Mutating a Minibinder Against a Sphingomonas Phage Recombinase

The binder covered a surface made mostly of β-strands on its target, a RecA/RadA family phage recombinase from Sphingomonas. All structures and binding outcomes described here were computed, and none was measured.

Target sequence: MATVQINLGLVTALTLNGADLPIFDSVDAQAETLDSTAGNVVASKTGKRGYVWCITALDAIWVKFGAAPIATSGDGWLIGAGQTRTFKVTADGEKVAIKAAG

Starting binder, 66 residues: HRLLRTYTQLLPSDKPDGPTLRMTYYLYDTDGSGRADSVEHVEYDLLDADGNVLARSTERFRVRRR

Structure prediction before any mutation:
């Protein structure tokens, strides 16, 4: 069992000094739970510009973003076991793929 | 810098028995005004359906200003 939790949503920035901090707007928050042992998996959720991907992995994964992404070891972003990382969505239609790192 | 308060947000799974991500924001006063003006880190807890912590991590933000 190698849970990957994906949360996706619009964030409310703290407006102090213009910093963009990922406090999620719960009204439009989206979620998907995936299994990284199932091979290369593309999440069903689709990013919108201005949204943030928040990805939590119980076991380490490689992560790739794009229009038709393929997650490959050594390419993209590594999320270590037990870690959560956030990524801004850079374009409407952005998808995310994940795979086990080892 | 002085910690003034925390703010906690819960992001549930798309599945009824799926995990919940708990995000805890640490809000600081960096100029002594008594008002929060910075988030210096966020603590993440992935919780199972019973509320047990499956994973914990911290992300530090480099976007805070003085």
């Amino acid at each position: 069992m190698a849970t990957v939790q994906i949360n996706l949503g619009l964030v409310t920035a703290l407006t102090l000094n213009g910093a963009d901090l990922p406090i999620f707007d719960s009204v439009d928050a989206q979620a998907e739970t995936l299994d990284s042992t199932a091979g290369n998996v593309v999440a069903s959720k689709t990013g919108k510009r201005g949204y943030v991907w928040c990805i939590t992995a119980l076991d380490a994964i490689w992560v790739k973003f794009g229009a038709a992404p393929i997650a490959t070891s050594g390419d993209g972003w590594l999320i270590g076991a037990g870690q959560t990382r956030t990524f801004k969505v850079t374009a409407d239609g952005e998808k995310v793929a994940i795979k086990a790192a080892g | 810098h002085r910690l003034l308060r925390t703010y906690t947000q819960l992001l549930p799974s798309d599945k009824p028995d799926g995990p919940t991500l708990r995000m805890t924001y640490y809000l600081y006063d960096t100029d002594g005004s008594g008002r929060a003006d910075s988030v210096e880190h966020v603590e993440y807890d992935l919780l199972d359906a019973d509320g047990n912590v499956l994973a914990r991590s911290t992300e530090r933000f480099r976007v805070r200003r003085r």

At the outset, the binder's Tyr7, Gln9, Leu11, Met23, Tyr25, Val39 and Phe61 gathered around a hydrophobic stretch of the target running from Leu21 to Phe24. A binder loop carrying Ser13, Asp14 and Pro19 met target Gln5 and Ala31 to Thr33. The binder's third and fourth strands covered target Thr56, Leu58 and the strand beginning at Gly82. Every mutation below was made in the binder, on the best design so far.

Step 1. When p.Leu54Tyr was put into the binder, predicted affinity for the target fell. Leu54, in the fourth strand, had rested against target Leu58, and tyrosine did the same. Elsewhere, the binder's loop made new contacts with target Gln5 and Thr33, but binder Pro19 left Thr33 and binder Leu46 left Gln5. The larger ring found no new partner and may have disturbed the neighbouring fit. Leucine was retained.

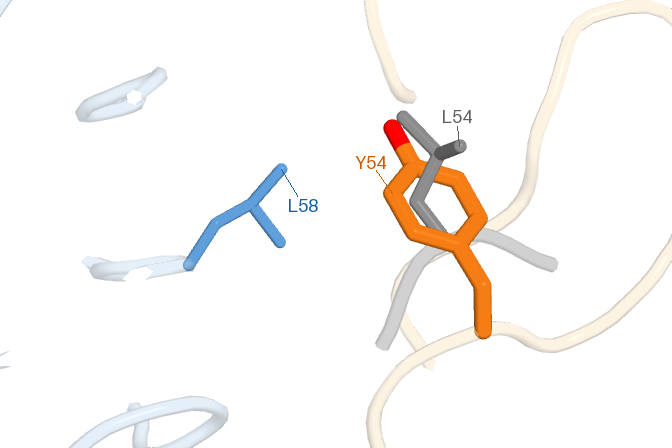
The p.Leu54Tyr mutation beside target Leu58, with the old side chain gray, the new one orange and target residues blue. Throughout, dashed lines are the polar contacts of just the one model drawn; the text follows the consensus of the predictions, so the two can differ.

Step 2. The binder bearing p.Tyr44Glu and p.Ser57Thr was predicted to stick to the target less well than the starting design. In the third strand, Glu44 touched target Thr84 as tyrosine had. In the fourth, Thr57 kept serine's hydrogen bond to the Thr84 backbone, added one to the target's Gly82 backbone, and leaned on Thr84 instead of Gln83. Partly burying a charge in place of a ring may have outweighed the extra bond, but the mutations were not tested separately. Both were dropped.

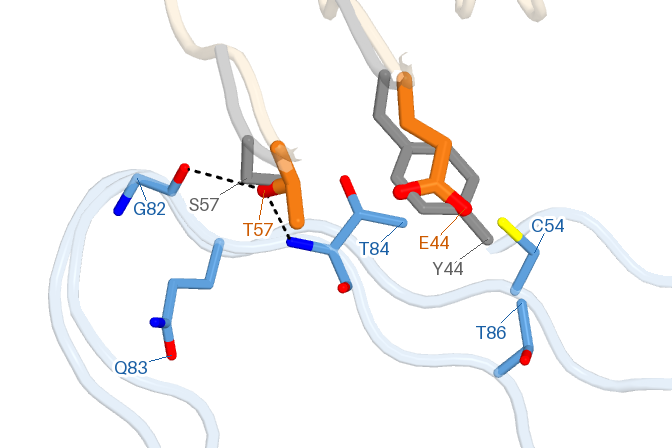
The p.Tyr44Glu and p.Ser57Thr mutations with target Cys54, Gly82, Gln83, Thr84 and Thr86.

Step 3. With p.Leu27Phe in place, the target was engaged about as well as before in the model. Leu27, in the second strand, had made no lasting contact with the target, whereas phenylalanine reached target Leu16. This pairing of hydrophobic side chains brought no evident benefit, and leucine stayed.

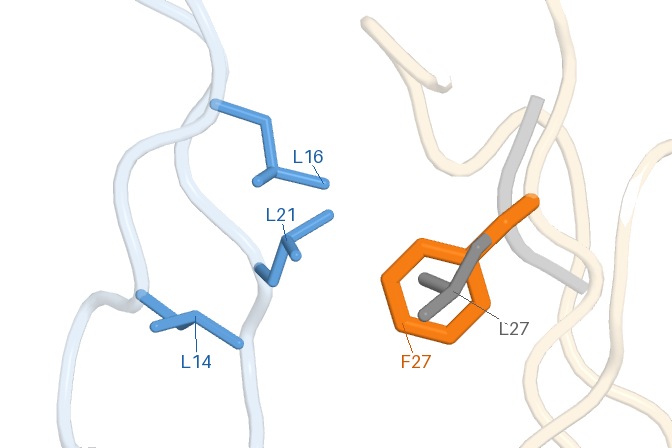
The p.Leu27Phe mutation near target Leu14, Leu16 and Leu21.

Step 4. When p.Arg65Lys was introduced, computed affinity held roughly steady. The arginine, near the binder's C-terminus, had no stable target partner, and lysine only grazed target Gly18. Binder Lys15 also came to rest on target Thr33. Exchanging positive side chains at the rim apparently mattered little, and the mutation was not kept.

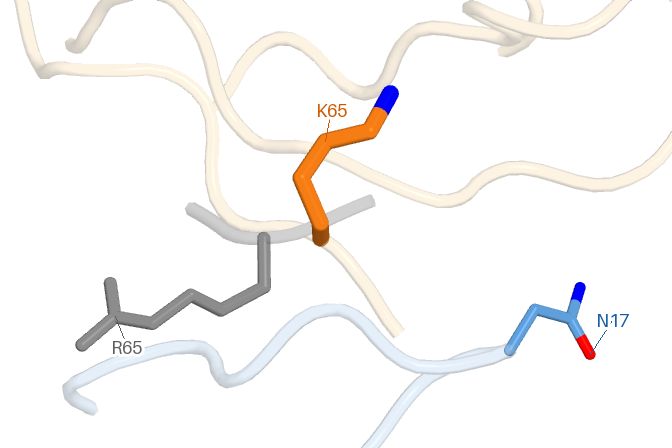
The p.Arg65Lys mutation near target Asn17.

Step 5. The binder bearing p.Arg56Ala was expected to stick about as well as the starting design. Both arginine and alanine merely brushed target Gly82 from the fourth strand. Since losing the long, charged side chain made little difference, it had probably contributed little to the interface. The starting design remained the best so far.

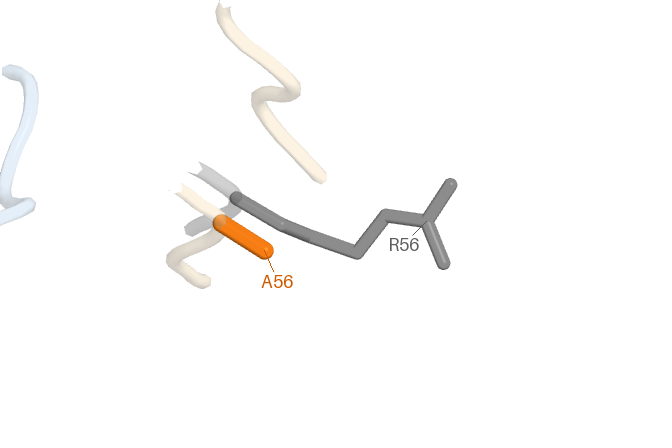
The p.Arg56Ala mutation, with no target residue close enough to be drawn.

Step 6. With p.Leu54Ala and p.Ser57Asp in place, predicted engagement of the target was about unchanged. Alanine gave up most of leucine's contact with target Leu58, while Asp57, like serine, lay against target Gln83 and hydrogen-bonded to the Thr84 backbone. The backbone of binder Pro19 lost its bond to target Gln5. The Leu58 contact from position 54 seemed dispensable, although opposing effects of the two mutations could have cancelled. Neither was carried forward.

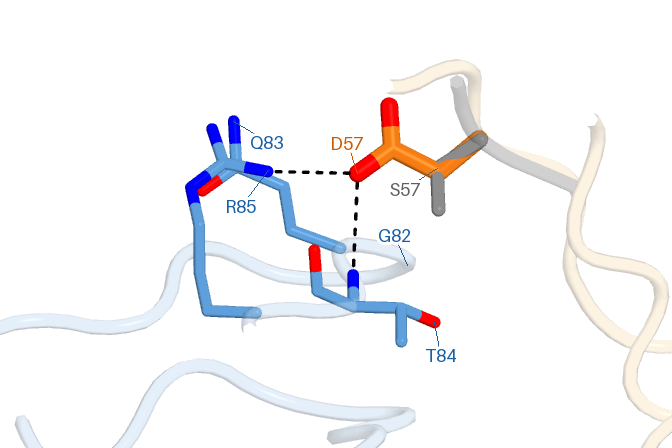
The p.Ser57Asp mutation beside target Gly82, Gln83, Thr84 and Arg85.

Step 7. When p.Asp37Glu was put into the third strand, predicted affinity rose. Aspartate had skimmed target Leu16, and glutamate made no persistent contact in this model, so its own contacts did not explain the gain. Elsewhere, binder Arg5 settled against target Leu16 and binder Tyr25 against target Leu21. The longer side chain may have moved its charge away from these leucines, letting other residues cover them. This became the best design so far.

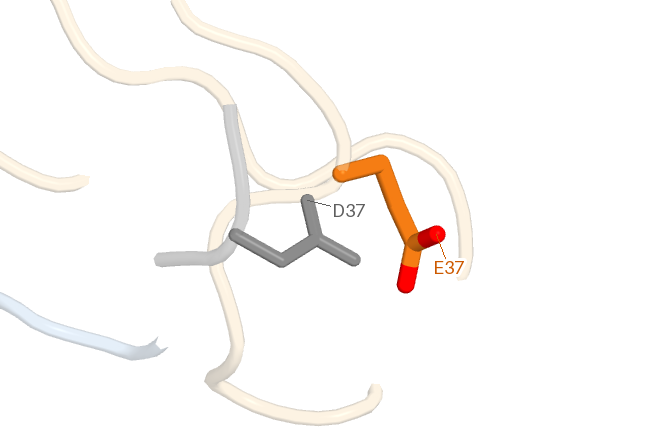
The p.Asp37Glu mutation, with the old binder laid onto the new pose and no target residue near enough to be drawn.

Step 8. The binder bearing p.Tyr44Phe and p.Arg56Thr was predicted to stick better than the best design so far. Phe44 kept the ring's contact with target Thr84, and Thr56, like arginine, hardly reached target Gly82. Binder Pro12 gained a contact with target Ala29, as did binder Leu21 with target Thr56. Removing the tyrosine hydroxyl may have made the ring easier to bury, and β-branched threonine may have steadied its strand, but neither could be credited alone. Both joined Glu37 in the new best design.

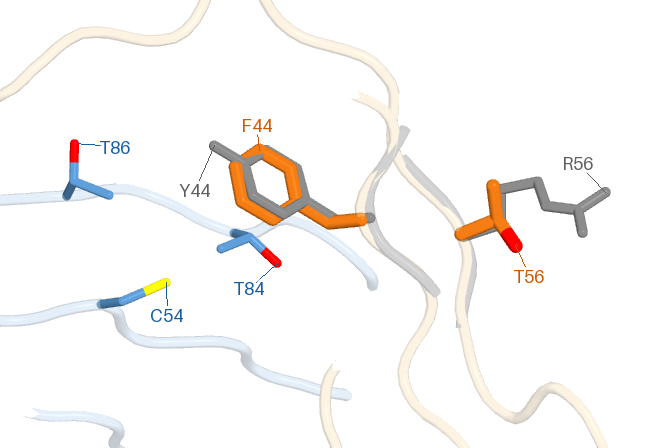
The p.Tyr44Phe and p.Arg56Thr mutations with target Cys54, Thr84 and Thr86.

Step 9. With p.Phe61Leu in place, the model engaged the target less well than the best design so far. Phe61, in a loop, had lain against target Pro22, and leucine made no sustained contact. The contacts gained in step 8 also disappeared, despite new hydrogen bonds from binder Pro12 and Ser13. Aromatic faces stack well on proline, and leucine probably lacked the reach and flat surface to substitute. Phenylalanine was retained.

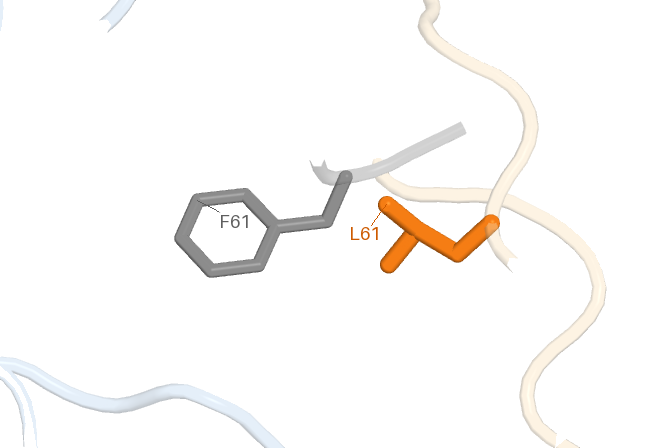
The p.Phe61Leu mutation, with the old binder laid onto the new pose and no target residue within drawing range.

Step 10. When p.Phe61His was introduced, computed affinity fell. Histidine preserved the contact with target Pro22, but binder Pro12 again left target Ala29, and the same loop hydrogen bonds appeared as in step 9. Taken together, these steps suggested that the site favored a ring that was also large and nonpolar. Histidine was not adopted.

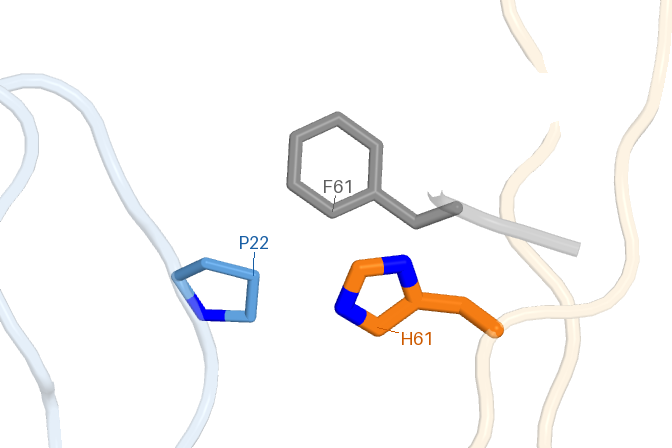
The p.Phe61His mutation beside target Pro22, with the old binder laid onto the new pose.

Step 11. The binder bearing p.Asp14Asn was expected to stick less well than the best design so far. Asp14 had nestled against target Ala31 and Glu32 and hydrogen-bonded to the Thr33 backbone, whereas asparagine bonded to the Ala31 backbone instead. Binder Pro12 lost its backbone bond to target Asn7 and its contact with Ala29, and binder Pro19 still met Gln5 but lost its backbone bond there. Replacing an acceptor oxygen with a donor amide group appeared to have pulled the loop out of position. Aspartate stayed.

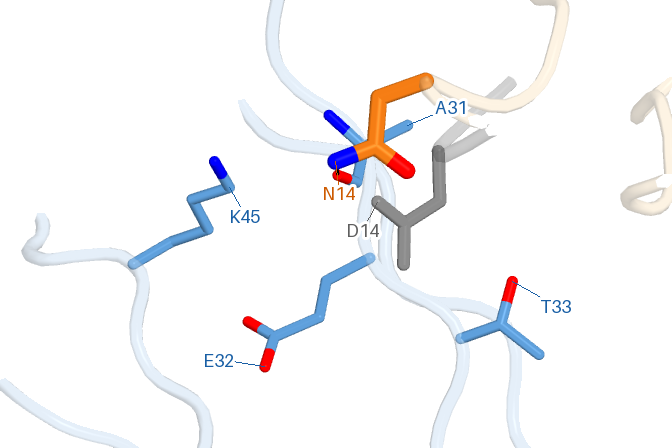
The p.Asp14Asn mutation with target Ala31, Glu32, Thr33 and Lys45.

Step 12. With p.Leu11Phe in place, predicted engagement was far worse than for the best design so far. In the binder's loop, Leu11 had fitted against target Asn7 and Phe24; phenylalanine kept Phe24 but exchanged Asn7 for Ala29. Binder Pro12 lost its hold on both Asn7 and Ala29, and binder Tyr7 left target Leu16. The ring was probably too bulky, displacing its neighbours at a cost that new hydrogen bonds to target Thr33 did not repay. It was discarded.

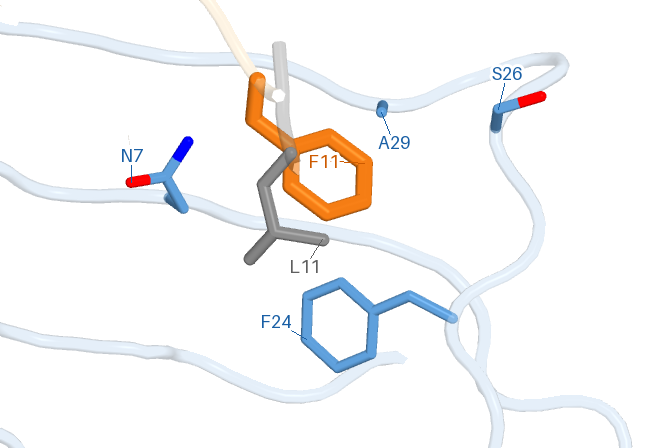
The p.Leu11Phe mutation among target Asn7, Phe24, Ser26 and Ala29.

Step 13. When p.Asp14Glu was put into the loop, modelled affinity stayed about level. Glutamate reproduced aspartate's contacts with target Ala31 and Glu32 and its hydrogen bond to the Thr33 backbone. Set beside step 11, this suggested that the carboxylate mattered more than side-chain length. With no gain, aspartate was kept.

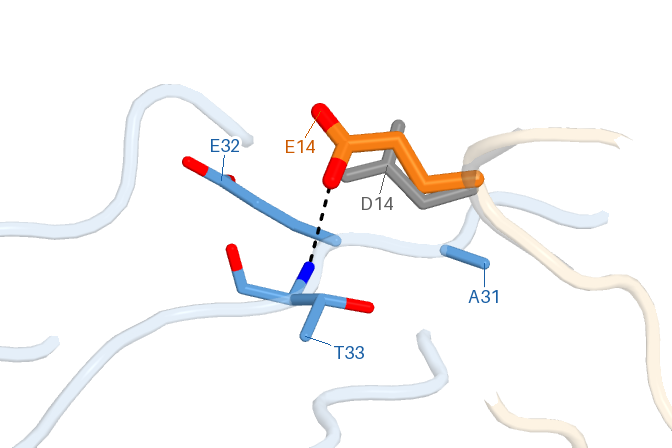
The p.Asp14Glu mutation beside target Ala31, Glu32 and Thr33.

Step 14. The binder bearing p.Pro19Gln and p.Phe61Tyr was predicted to stick less well than the best design so far. Gln19 preserved the backbone bond to target Gln5 but lay against target Thr3 instead of Thr33. Tyr61 still covered target Pro22, and binder Asp14 gained a hydrogen bond to Thr33. Losing proline's rigidity or adding a hydroxyl beside Pro22 could each have been responsible. Neither mutation was kept.

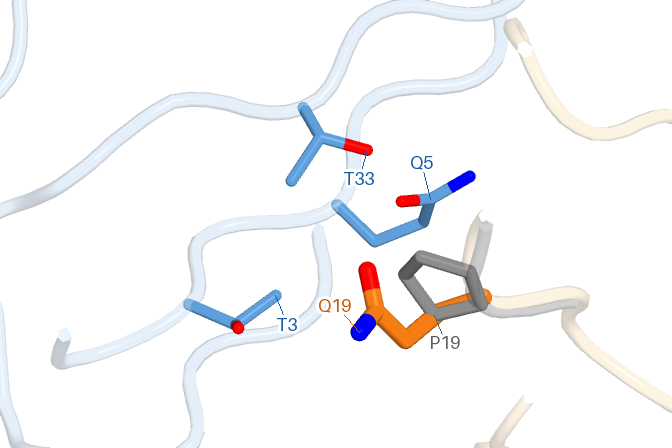
The p.Pro19Gln mutation with target Thr3, Gln5 and Thr33.

Step 15. With p.Asp14Asn and p.Glu37Asp in place, computed engagement was far worse than for the best design so far. Asn14 again bonded to the backbone of target Ala31 instead of Thr33, and binder Pro12 left Asn7 and Ala29. In the best design so far, Glu37 had come to hydrogen-bond with target Asn17; the shorter aspartate only skirted target Ala19 and Leu21, and binder Tyr7 lost its contact with Leu21. The drop exceeded that for p.Asp14Asn alone, supporting the value of glutamate's reach. Both mutations were dropped.

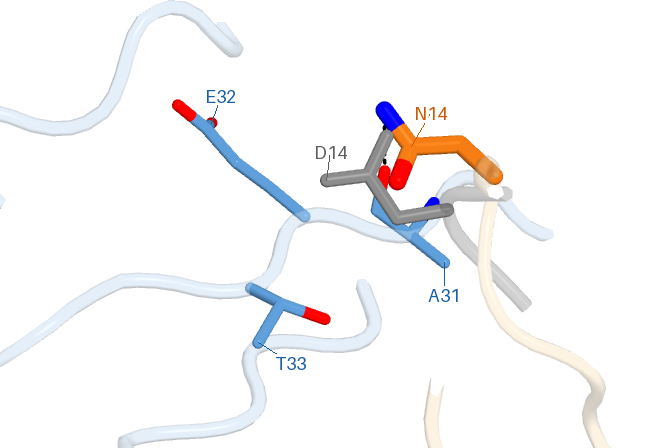
The p.Asp14Asn mutation beside target Ala31, Glu32 and Thr33.

Step 16. When p.Ser13Ala was introduced, predicted affinity was about the same. By now Ser13 lay only loosely against target Gln5 and Ala31, as did alanine, so its hydroxyl seemed unnecessary. Binder Val39 lost contact with target Leu21 without evident cost. The mutation was not adopted.

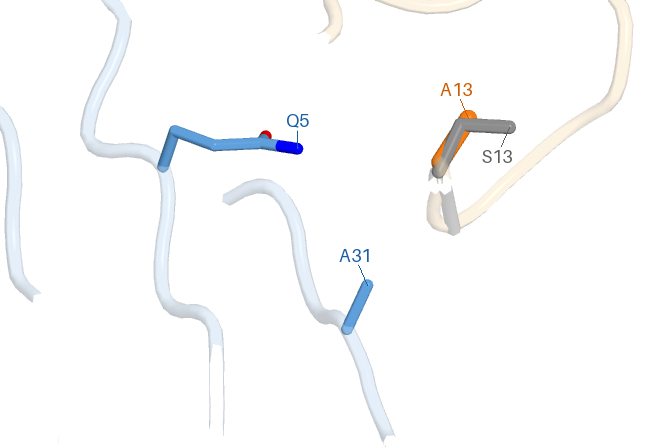
The p.Ser13Ala mutation near target Gln5 and Ala31.

The best design overall was that of step 8, carrying p.Asp37Glu, p.Tyr44Phe and p.Arg56Thr. It was predicted to bind far better than the starting design, and its interface was modelled with confidence.

Final binder: HRLLRTYTQLLPSDKPDGPTLRMTYYLYDTDGSGRAESVEHVEFDLLDADGNVLATSTERFRVRRR

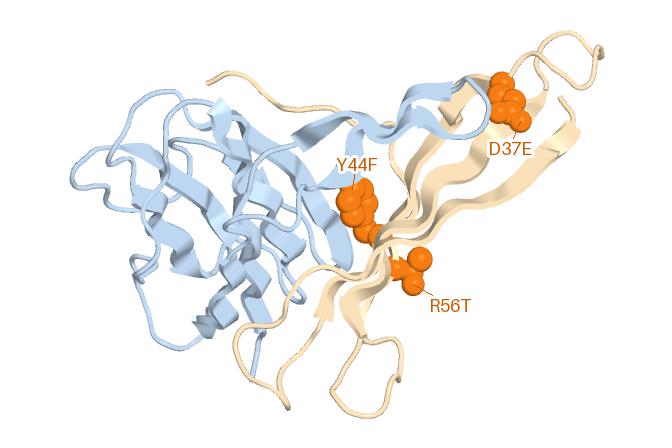
The whole final complex, with the target pale blue, the binder pale orange and the side chains that differ from the start as orange spheres.

The predictions favored a binder that covered the target's Leu14, Leu16 and Leu21 to Phe24 with closely fitted nonpolar surface. Binder Tyr7, Met23, Tyr25, Leu27 and Val39 supplied much of it, with Gln9 and Tyr25 bonding to the target backbone, although of these only Leu27 was varied. The clearest preferences were for leucine at binder position 11 against target Asn7 and Phe24, phenylalanine at 61 against Pro22, a carboxylate at 14 facing the Thr33 backbone, and glutamate at 37, long enough to reach Asn17. Phe44 against target Thr84 and threonine at binder position 56 were favored as a pair. Binder positions 13, 27 and 65 tolerated the changes tried.

The predictions disfavored bulky rings at binder positions 11 and 54, leucine or histidine at 61, asparagine at 14 and aspartate at 37. Glu44 with Thr57, and Gln19 with Tyr61, were disfavored as pairs. New hydrogen bonds often appeared in designs predicted to bind less well, so preserving the fit of the binder's loop, with Pro12 against target Asn7 and Ala29, seemed a better guide than adding contacts.